Designing a minibinder against nicotinamide-nucleotide amidase

How can a small protein hold on to a surface where oily side chains lie among charged ones? That is the problem at this site on nicotinamide-nucleotide amidase from Candidatus Manganitrophaceae, where helices run beside an exposed strand. A binder has to cover the nonpolar parts while leaving polar groups with partners or access to water.

Target sequence: MKETNLSHHEKALPLQIGGLLQEHHLRLATAESCTGGQIASQITAVAGASDYFESGVITYSNAAKTRILSVPEELIEEKGAVSAEVAQAMAEGVRKNEKVALGLSVTGIAGPEGGSDEKPVGLVFIALAHQNETEVKRFRLSGDRKTIQYEATQIALEILLTYLRSLIKPLKKRPWT

Starting binder, 71 residues: SLFGVEADPDNPEEEPYALLFALRRAVRQQPELGPAYHRLYDAFLASVEADDPEAERRVVRELRRIAEAAQ

This is the structural model for those sequences.
């Protein structure tokens, strides 16, 4: 049986994210490129997502990243659209422009073309921007275009869930006595 | 890389995600690994919630062991 508990786990991600966003009164916006809107699609599949999901933008061209998300043109020229720096700028841009607590971004090379020796097909950067800082993570994923897109989507949701789980309880620290 | 998933070796915070996704790919081929994946995923989330890096390192070691054995 190849469709056992994985399907339940994957369906549970957007539900858990939504519950935590509501509990903490946090709003989210997404900035997607290579995932083509799949992150927003999974988030909005949860009934009531409008309580915590502000918007998702798909900045599929470099010009769109600058126009919609205020990613500096010079940054894209210097680092490339698929870079830690552009992923960070996308996440911070959507967070600021949509006036939300969290901005989640993905940029990468889903293939089958567009890769190079330095930036191969499957290279993906995922950024999560919040009030104090932006976390950026880098992955290389093998597989066809659909697999890379789907798994980049799942990784982004899991990074977001992990962050939200770290907020539920202020760490159980010893009280000063 | 394991199951074609690779994280940046210079950023150790990425390794647990790469290993979780590697094991997830393994489950698609070997469904009997499903319970191990779910237990280790839950253990990873618990280690993050507790801010317990020793627990996280234990989870990472077990993820690697199982994913390597499955490959």
């Amino acid at each position: 049986m190849k469709e056992t508990n994985l399907s339940h786990h994957e369906k549970a991600l957007p539900l858990q994210i939504g519950g935590l966003l509501q509990e903490h009164h946090l709003r989210l916006a997404t900035a997607e490129s290579c995932t083509g809107g799949q992150i927003a699609s999974q988030i909005t599949a949860v009934a009531g997502a409008s309580d915590y999901f502000e918007s998702g933008v798909i900045t599929y061209s470099n010009a769109a990243k600058t126009r919609i998300l205020s990613v500096p043109e010079e940054l894209i020229e210097e680092k490339g659209a698929v870079s830690a720096e552009v992923a960070q700028a996308m996440a911070e841009g959507v967070r600021k422009n949509e006036k939300v607590a969290l901005g989640l971004s993905v940029t990468g090379i889903a293939g089958p073309e567009g890769g190079s020796d330095e930036k191969p097909v499957g290279l993906v950067f995922i950024a999560l921007a919040h009030q104090n800082e932006t976390e950026v993570k880098r992955f290389r994923l093998s597989g066809d275009r659909k697999t890379i897109q789907y798994e980049a989507t799942q990784i982004a949701l899991e990074i977001l869930l992990t962050y939200l789980r770290s907020l539920i309880k202020p760490l159980k620290k010893r009280p000063w006595t | 890389s394991l199951f074609g998933v690779e994280a940046d070796p210079d950023n150790p915070e990425e390794e647990p995600y790469a290993l979780l996704f590697a094991l997830r790919r393994a489950v698609r081929q070997q469904p009997e690994l499903g319970p191990a994946y779910h237990r280790l995923y839950d253990a990873f989330l618990a280690s993050v919630e507790a801010d317990d890096p020793e627990a996280e390192r234990r989870v990472v070691r077990e993820l690697r062991r199982i994913a390597e054995a499955a490959q």

All structures and binding effects here are computed, with no experimental measurements behind them. Each round edits the best design so far, called the parent, and is compared with it.

1. Problem: What comes of E to D at position 13, Y to F at position 17 and F to M at position 21? The binder's E13 grazes target K137, Y17 rests on K137, F139 and I159, and F21 meets Q154, I155 and E158. Solution: The modelled interaction gets stronger, and this becomes the parent. F17 adds target I155 and E158, M21 keeps those same neighbors, and D13 has no lasting contact. Binder Y41 gains a hydrogen bond to target E158, though G4 and E6 lose backbone bonds to the target. Dropping the hydroxyl at 17 may suit this oily patch, but the edits share the credit.

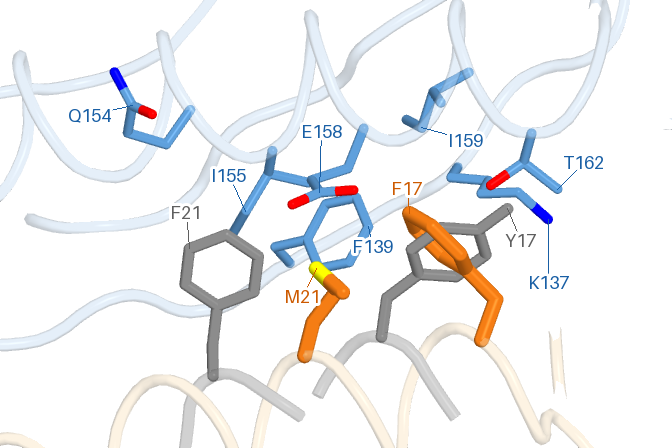
Y to F at position 17 and F to M at position 21, with old side chains gray, new ones orange and target residues, including F139, I155 and I159, blue. These views use one predicted model apiece and draw its polar contacts as dashes; some don't hold up in repeat predictions, and the text doesn't count them.

2. Problem: How does the binder take R to Q at position 25, R to S at position 28 and E to D at position 49? R25 lies against target L141 and E151, R28 forms salt bridges with E10 and E151, and E49 pairs with R165. Solution: The modelled interaction weakens, and the parent stays. The variant cannot be placed reliably. Removing positive charges that face glutamates is a plausible cost, though no edit is isolated.

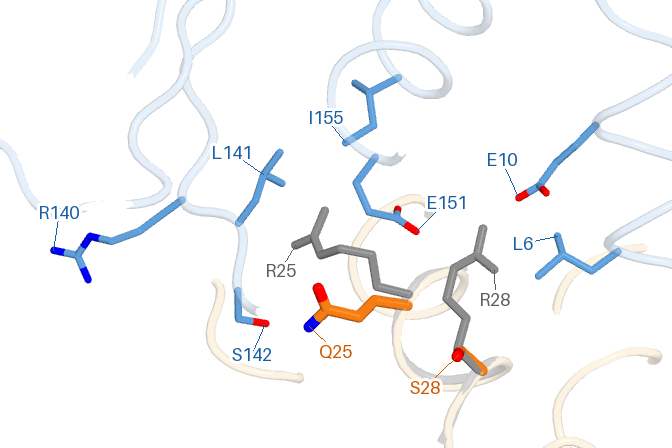
R to S at position 28 and R to Q at position 25, overlaid on the earlier pose near target E10, L141 and E151.

3. Problem: What about V to I at position 27 with Y to F at position 41? Binder V27 touches target L6, while Y41 lies against H9 and hydrogen-bonds to E158. Solution: The modelled interaction becomes much weaker, so neither edit is kept. The pose is uncertain. Phenylalanine lacks the hydroxyl that bonds to E158, which could matter, but the extra bulk at 27 is also a candidate.

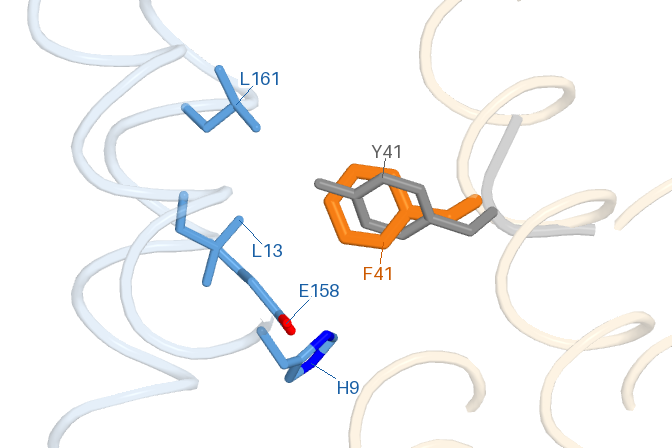
Y to F at position 41, near target H9 and E158.

4. Problem: What does H to F at position 38 do? The binder's histidine sits against target N5 and H9 and hydrogen-bonds to the backbone of L6. Solution: A stronger modelled interaction makes this the new parent. F38 gives up the hydrogen bond and presses against N5, L6 and H9. A larger, nonpolar ring probably covers this stretch of helix well enough to repay the loss.

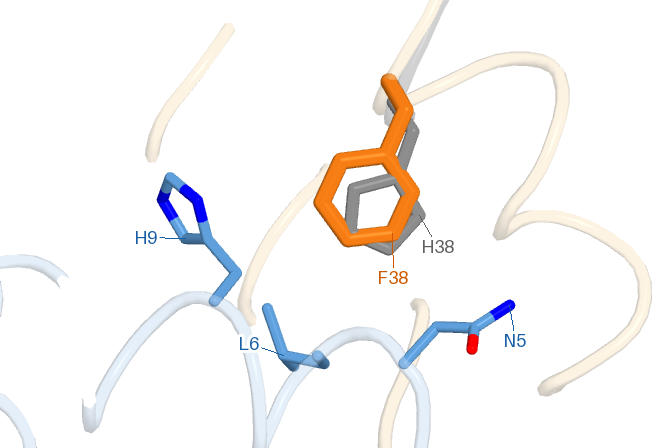
H to F at position 38, beside target N5, L6 and H9.

5. Problem: How does Y to R at position 41 fare? The binder's tyrosine contacts target H9 and offers its hydroxyl to E158. Solution: The modelled interaction is far weaker, and the parent stands. Yet R41 forms a salt bridge with E158 and a hydrogen bond to H9. These attractive-looking contacts do not explain the drop.

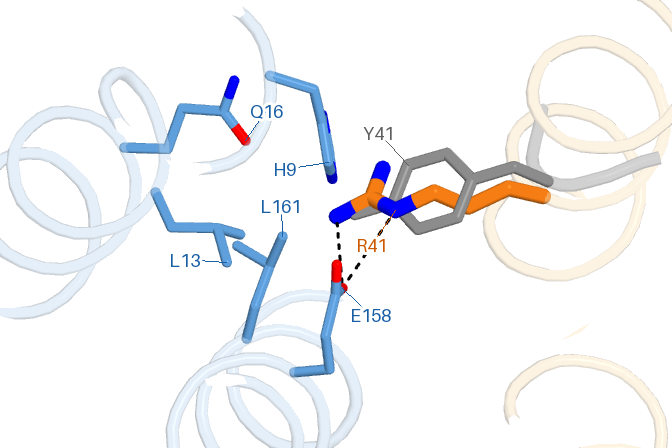
Y to R at position 41, with target H9, L13 and E158.

6. Problem: What if Y to R at position 41 comes with E to R at position 56? Binder Y41 meets target H9 and E158, whereas E56, on the binder's third helix, has no regular target partner. Solution: Again the modelled interaction weakens sharply, and the pair is dropped. There is no dependable pose to inspect. The edit at 56 does not make up for the one at 41 in this parent.

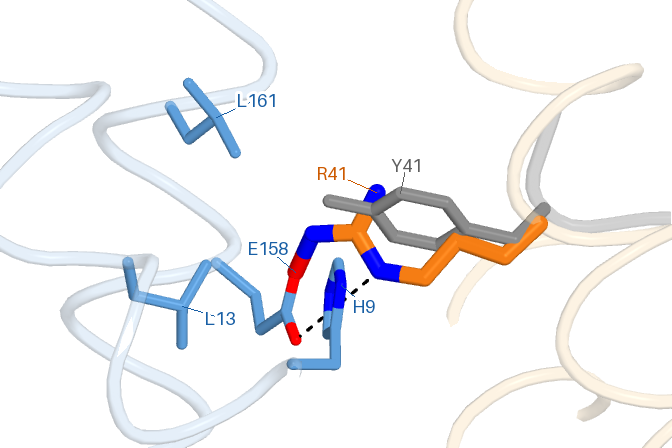
Y to R at position 41, near target H9, E158 and L161.

7. Problem: And E to R at position 32 alongside Y to R at position 41? Binder E32, on the second helix, makes no sustained target contact, while Y41 bonds to target E158 beside H9. Solution: The parent is retained, as the modelled interaction gets much weaker. R32 finds no partner, and R41 repeats its contacts from round 5. Binder F17 loses target I155, but the shared edit at 41 is the likelier cause.

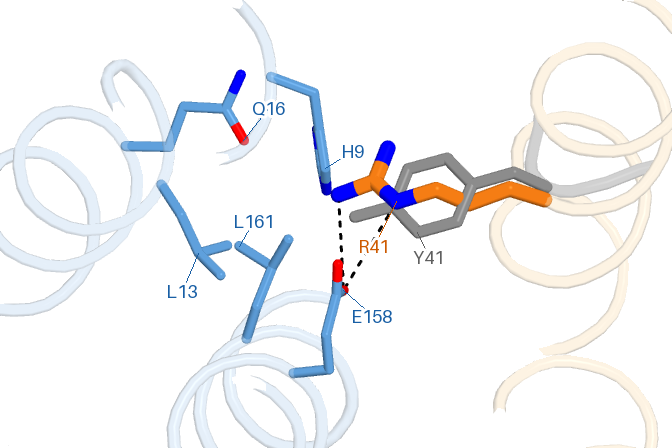
Y to R at position 41, among target H9, Q16 and E158.

8. Problem: What follows from E to Q at position 6? This residue on the binder's strand has no persistent target contact in the parent. Solution: The modelled interaction is essentially unchanged, and E6 stays. Q6 has no steady partner either, which suggests the charge here matters little.

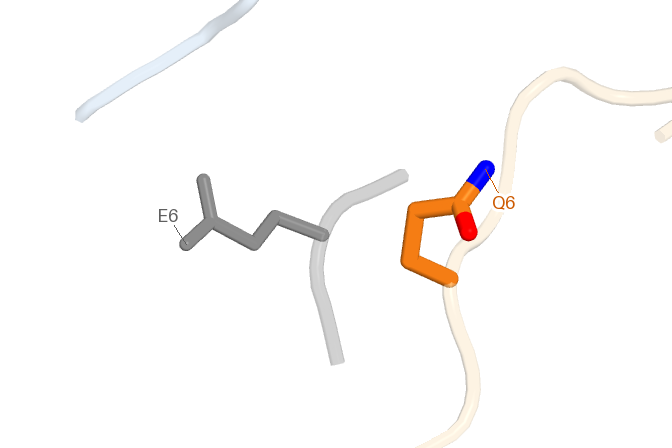
E to Q at position 6, with the old binder overlaid on the new pose and no target residue close enough to draw.

9. Problem: What happens with F to M at position 17, A to S at position 18 and E to F at position 49? Binder F17 covers target K137, F139, I155, E158 and I159. A18 has no stable contact, and E49 pairs with target R165 beside I168. Solution: The modelled interaction falls off steeply, and all three are discarded. The binder's placement is unresolved. Losing the ring at 17 or the charge pair at 49 might contribute, but their effects cannot be separated.

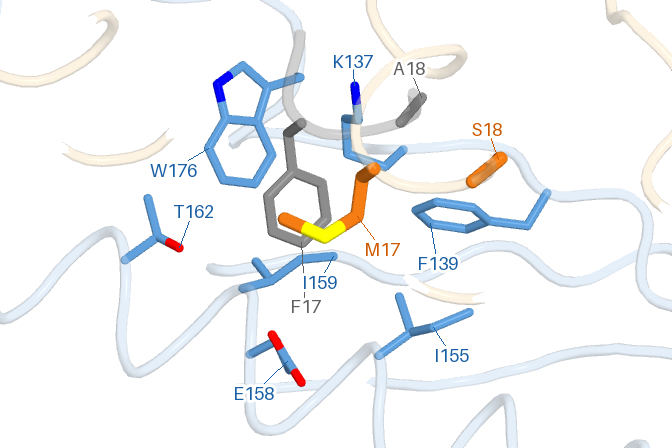
F to M at position 17 and A to S at position 18, near target K137, F139 and I159.

10. Problem: What does V to I at position 27 do alone? The binder's valine leans on target L6. Solution: The modelled interaction holds about level, so the parent is kept. I27 still touches L6, while binder R28 loses its contact there. This tolerance points to the edit at 41 as the trouble in round 3, although the parent has since changed.

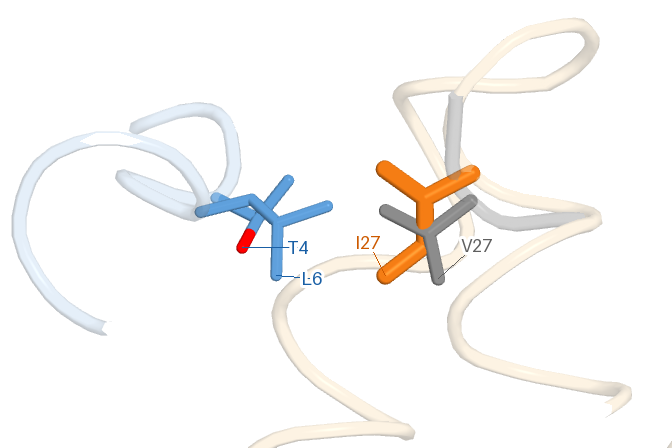
V to I at position 27, beside target T4 and L6.

11. Problem: How about E to Y at position 49? The binder's glutamate forms a salt bridge with target R165 and touches I168. Solution: This gives a far weaker modelled interaction and is set aside. No trustworthy pose emerges. The ring may be too bulky for this spot, and it also removes the charge that complements R165.

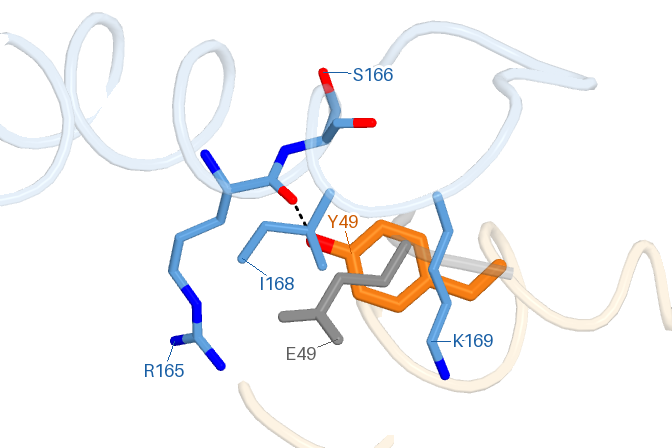
E to Y at position 49, near target R165 and I168.

12. Problem: What results from E to D at position 6 with F to A at position 38? Binder E6 lacks a steady partner, while F38 covers target N5, L6 and H9. Solution: The modelled interaction weakens greatly, leaving the parent in place. The pose is in doubt. Alanine cannot cover what a ring does, so position 38 is the likelier cause, though D6 is not tested alone.

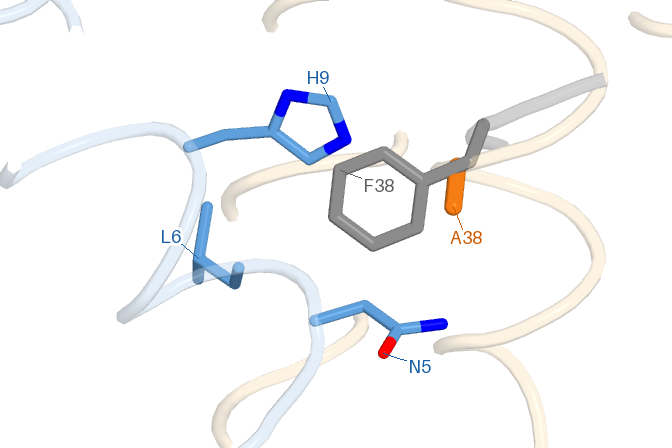
F to A at position 38, facing target N5, L6 and H9.

13. Problem: What changes with R to M at position 28? The binder's arginine rests on target L6 and makes salt bridges with E10 and E151. Solution: The modelled interaction gets weaker, so R28 remains. The binder shifts, and M28 merely lies against E151. Methionine offers length without charge, which suggests that pairing with the glutamates helps hold the pose.

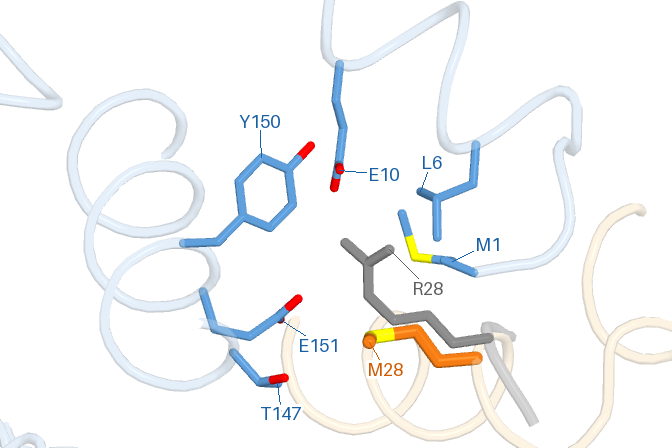
R to M at position 28, near target L6, E10 and E151.

14. Problem: Where do R to W at position 24 and E to D at position 49 lead? Binder R24 touches target L6 and Q154 and pairs with E10 and E151, while E49 pairs with R165. Solution: The modelled interaction is much weaker, and both edits are left behind. No clear binding arrangement is found. Tryptophan puts neutral bulk among acids and aspartate shortens the reach to R165, so either could be responsible.

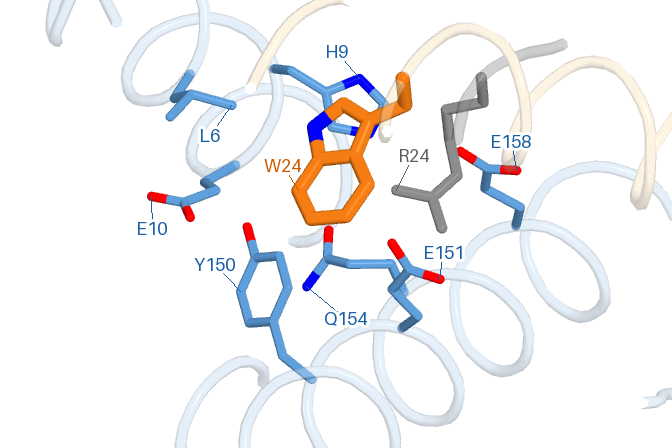
R to W at position 24, near target E10, E151 and Q154.

15. Problem: What is the effect of R to A at position 25 with E to T at position 49? Binder R25 lies on target L141 and E151, and E49 contacts R165 and I168. Solution: Little changes in the modelled interaction, and the parent carries on. A25 has no lasting contact, while T49 hydrogen-bonds to R165 and still touches I168. A compact polar group can apparently stand in for the salt bridge, and R25 looks dispensable here, unless the edits offset each other.

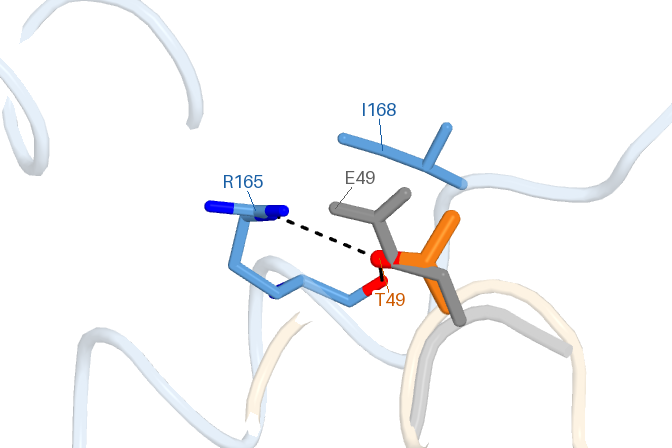
E to T at position 49, beside target R165 and I168.

16. Problem: How do A to L at position 18 and R to E at position 28 play out? Binder A18 has no regular partner, and R28 meets target L6, E10 and E151. Solution: The modelled interaction gets far weaker, and neither is adopted. L18 reaches target F139 and E28 keeps L6, but the salt bridges at 28 are gone. Repulsion from the target's glutamates is the likely problem, in keeping with round 13, though L18 may contribute.

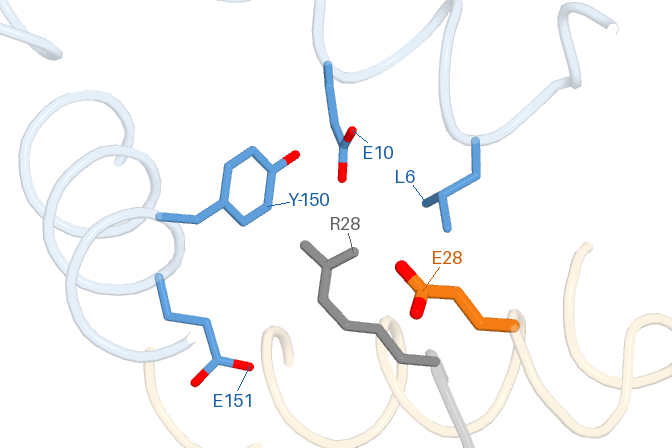
R to E at position 28, near target L6, E10 and E151.

17. Problem: What about E to R at position 56 with A to L at position 67? Both sit on the binder's third helix without sustained target contacts. Solution: The modelled interaction becomes much stronger, giving a new parent. Neither new side chain engages the target steadily. Elsewhere, binder G4 regains backbone hydrogen bonding with target S142 and V5 meets L141, while F17 loses I155 and R24 loses its salt bridge to E151. The edits may steady the binder's own fold, but the contacts do not establish a cause.

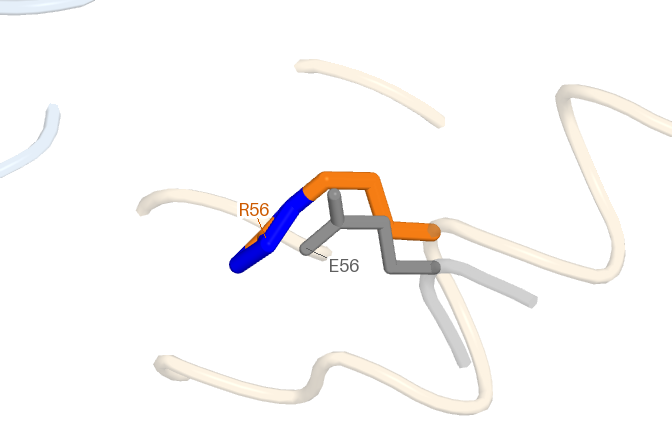
E to R at position 56, with no target residue near enough to draw.

18. Problem: How does Y to R at position 41 fare in this parent? Binder Y41 still lies against target H9 and hydrogen-bonds to E158. Solution: The modelled interaction stays about the same, and tyrosine is kept. R41 touches H9 and forms a salt bridge with E158. This variant differs from that of round 6 only by L67, hinting that the leucine helps the binder tolerate R41. The cost of an edit evidently can depend on distant residues.

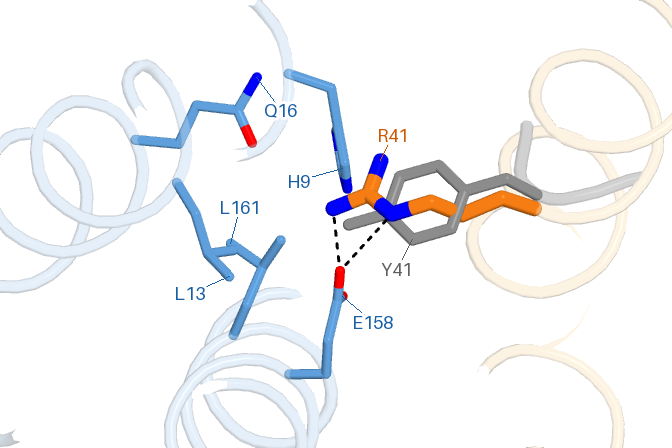
Y to R at position 41, beside target H9, L13 and E158.

The best design overall comes from round 17 and carries the edits of rounds 1, 4 and 17. Its modelled interaction is far stronger than the starting binder's, and its interface is predicted with confidence.

Final binder: SLFGVEADPDNPDEEPFALLMALRRAVRQQPELGPAYFRLYDAFLASVEADDPEARRRVVRELRRILEAAQ

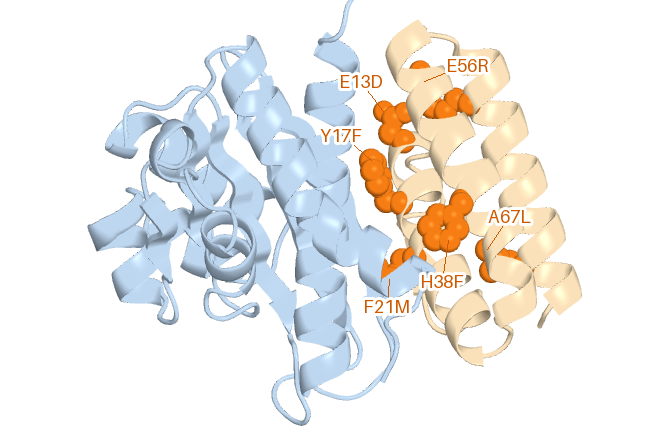
The final complex, with the target pale blue, the binder pale orange and side chains that differ from the start as orange spheres.

So what does this target want? The predictions favor nonpolar cover on both sides of a charged center. Binder F17 and M21 cover the patch around target F139, I155 and I159, while F38 covers N5 and H9, with V27 against L6. Between them, binder R24 and R28 supply positive charge to target E10 and its acidic neighbors, and Y41 offers a hydrogen bond to E158. At position 49, the models favor glutamate or tolerate threonine opposite target R165.

In the final model, binder G4, E6 and D8 also make backbone hydrogen bonds with target S142, R140 and R138. Away from the interface, the predictions favor keeping R56 and L67 together.

They argue against removing or reversing the charge at binder position 28 and against a bulky ring at 49. On less direct evidence, they disfavor alanine at 38, phenylalanine at 41 and tryptophan at 24. Arginine at 41 is at best neutral in the models, despite its salt bridge to target E158.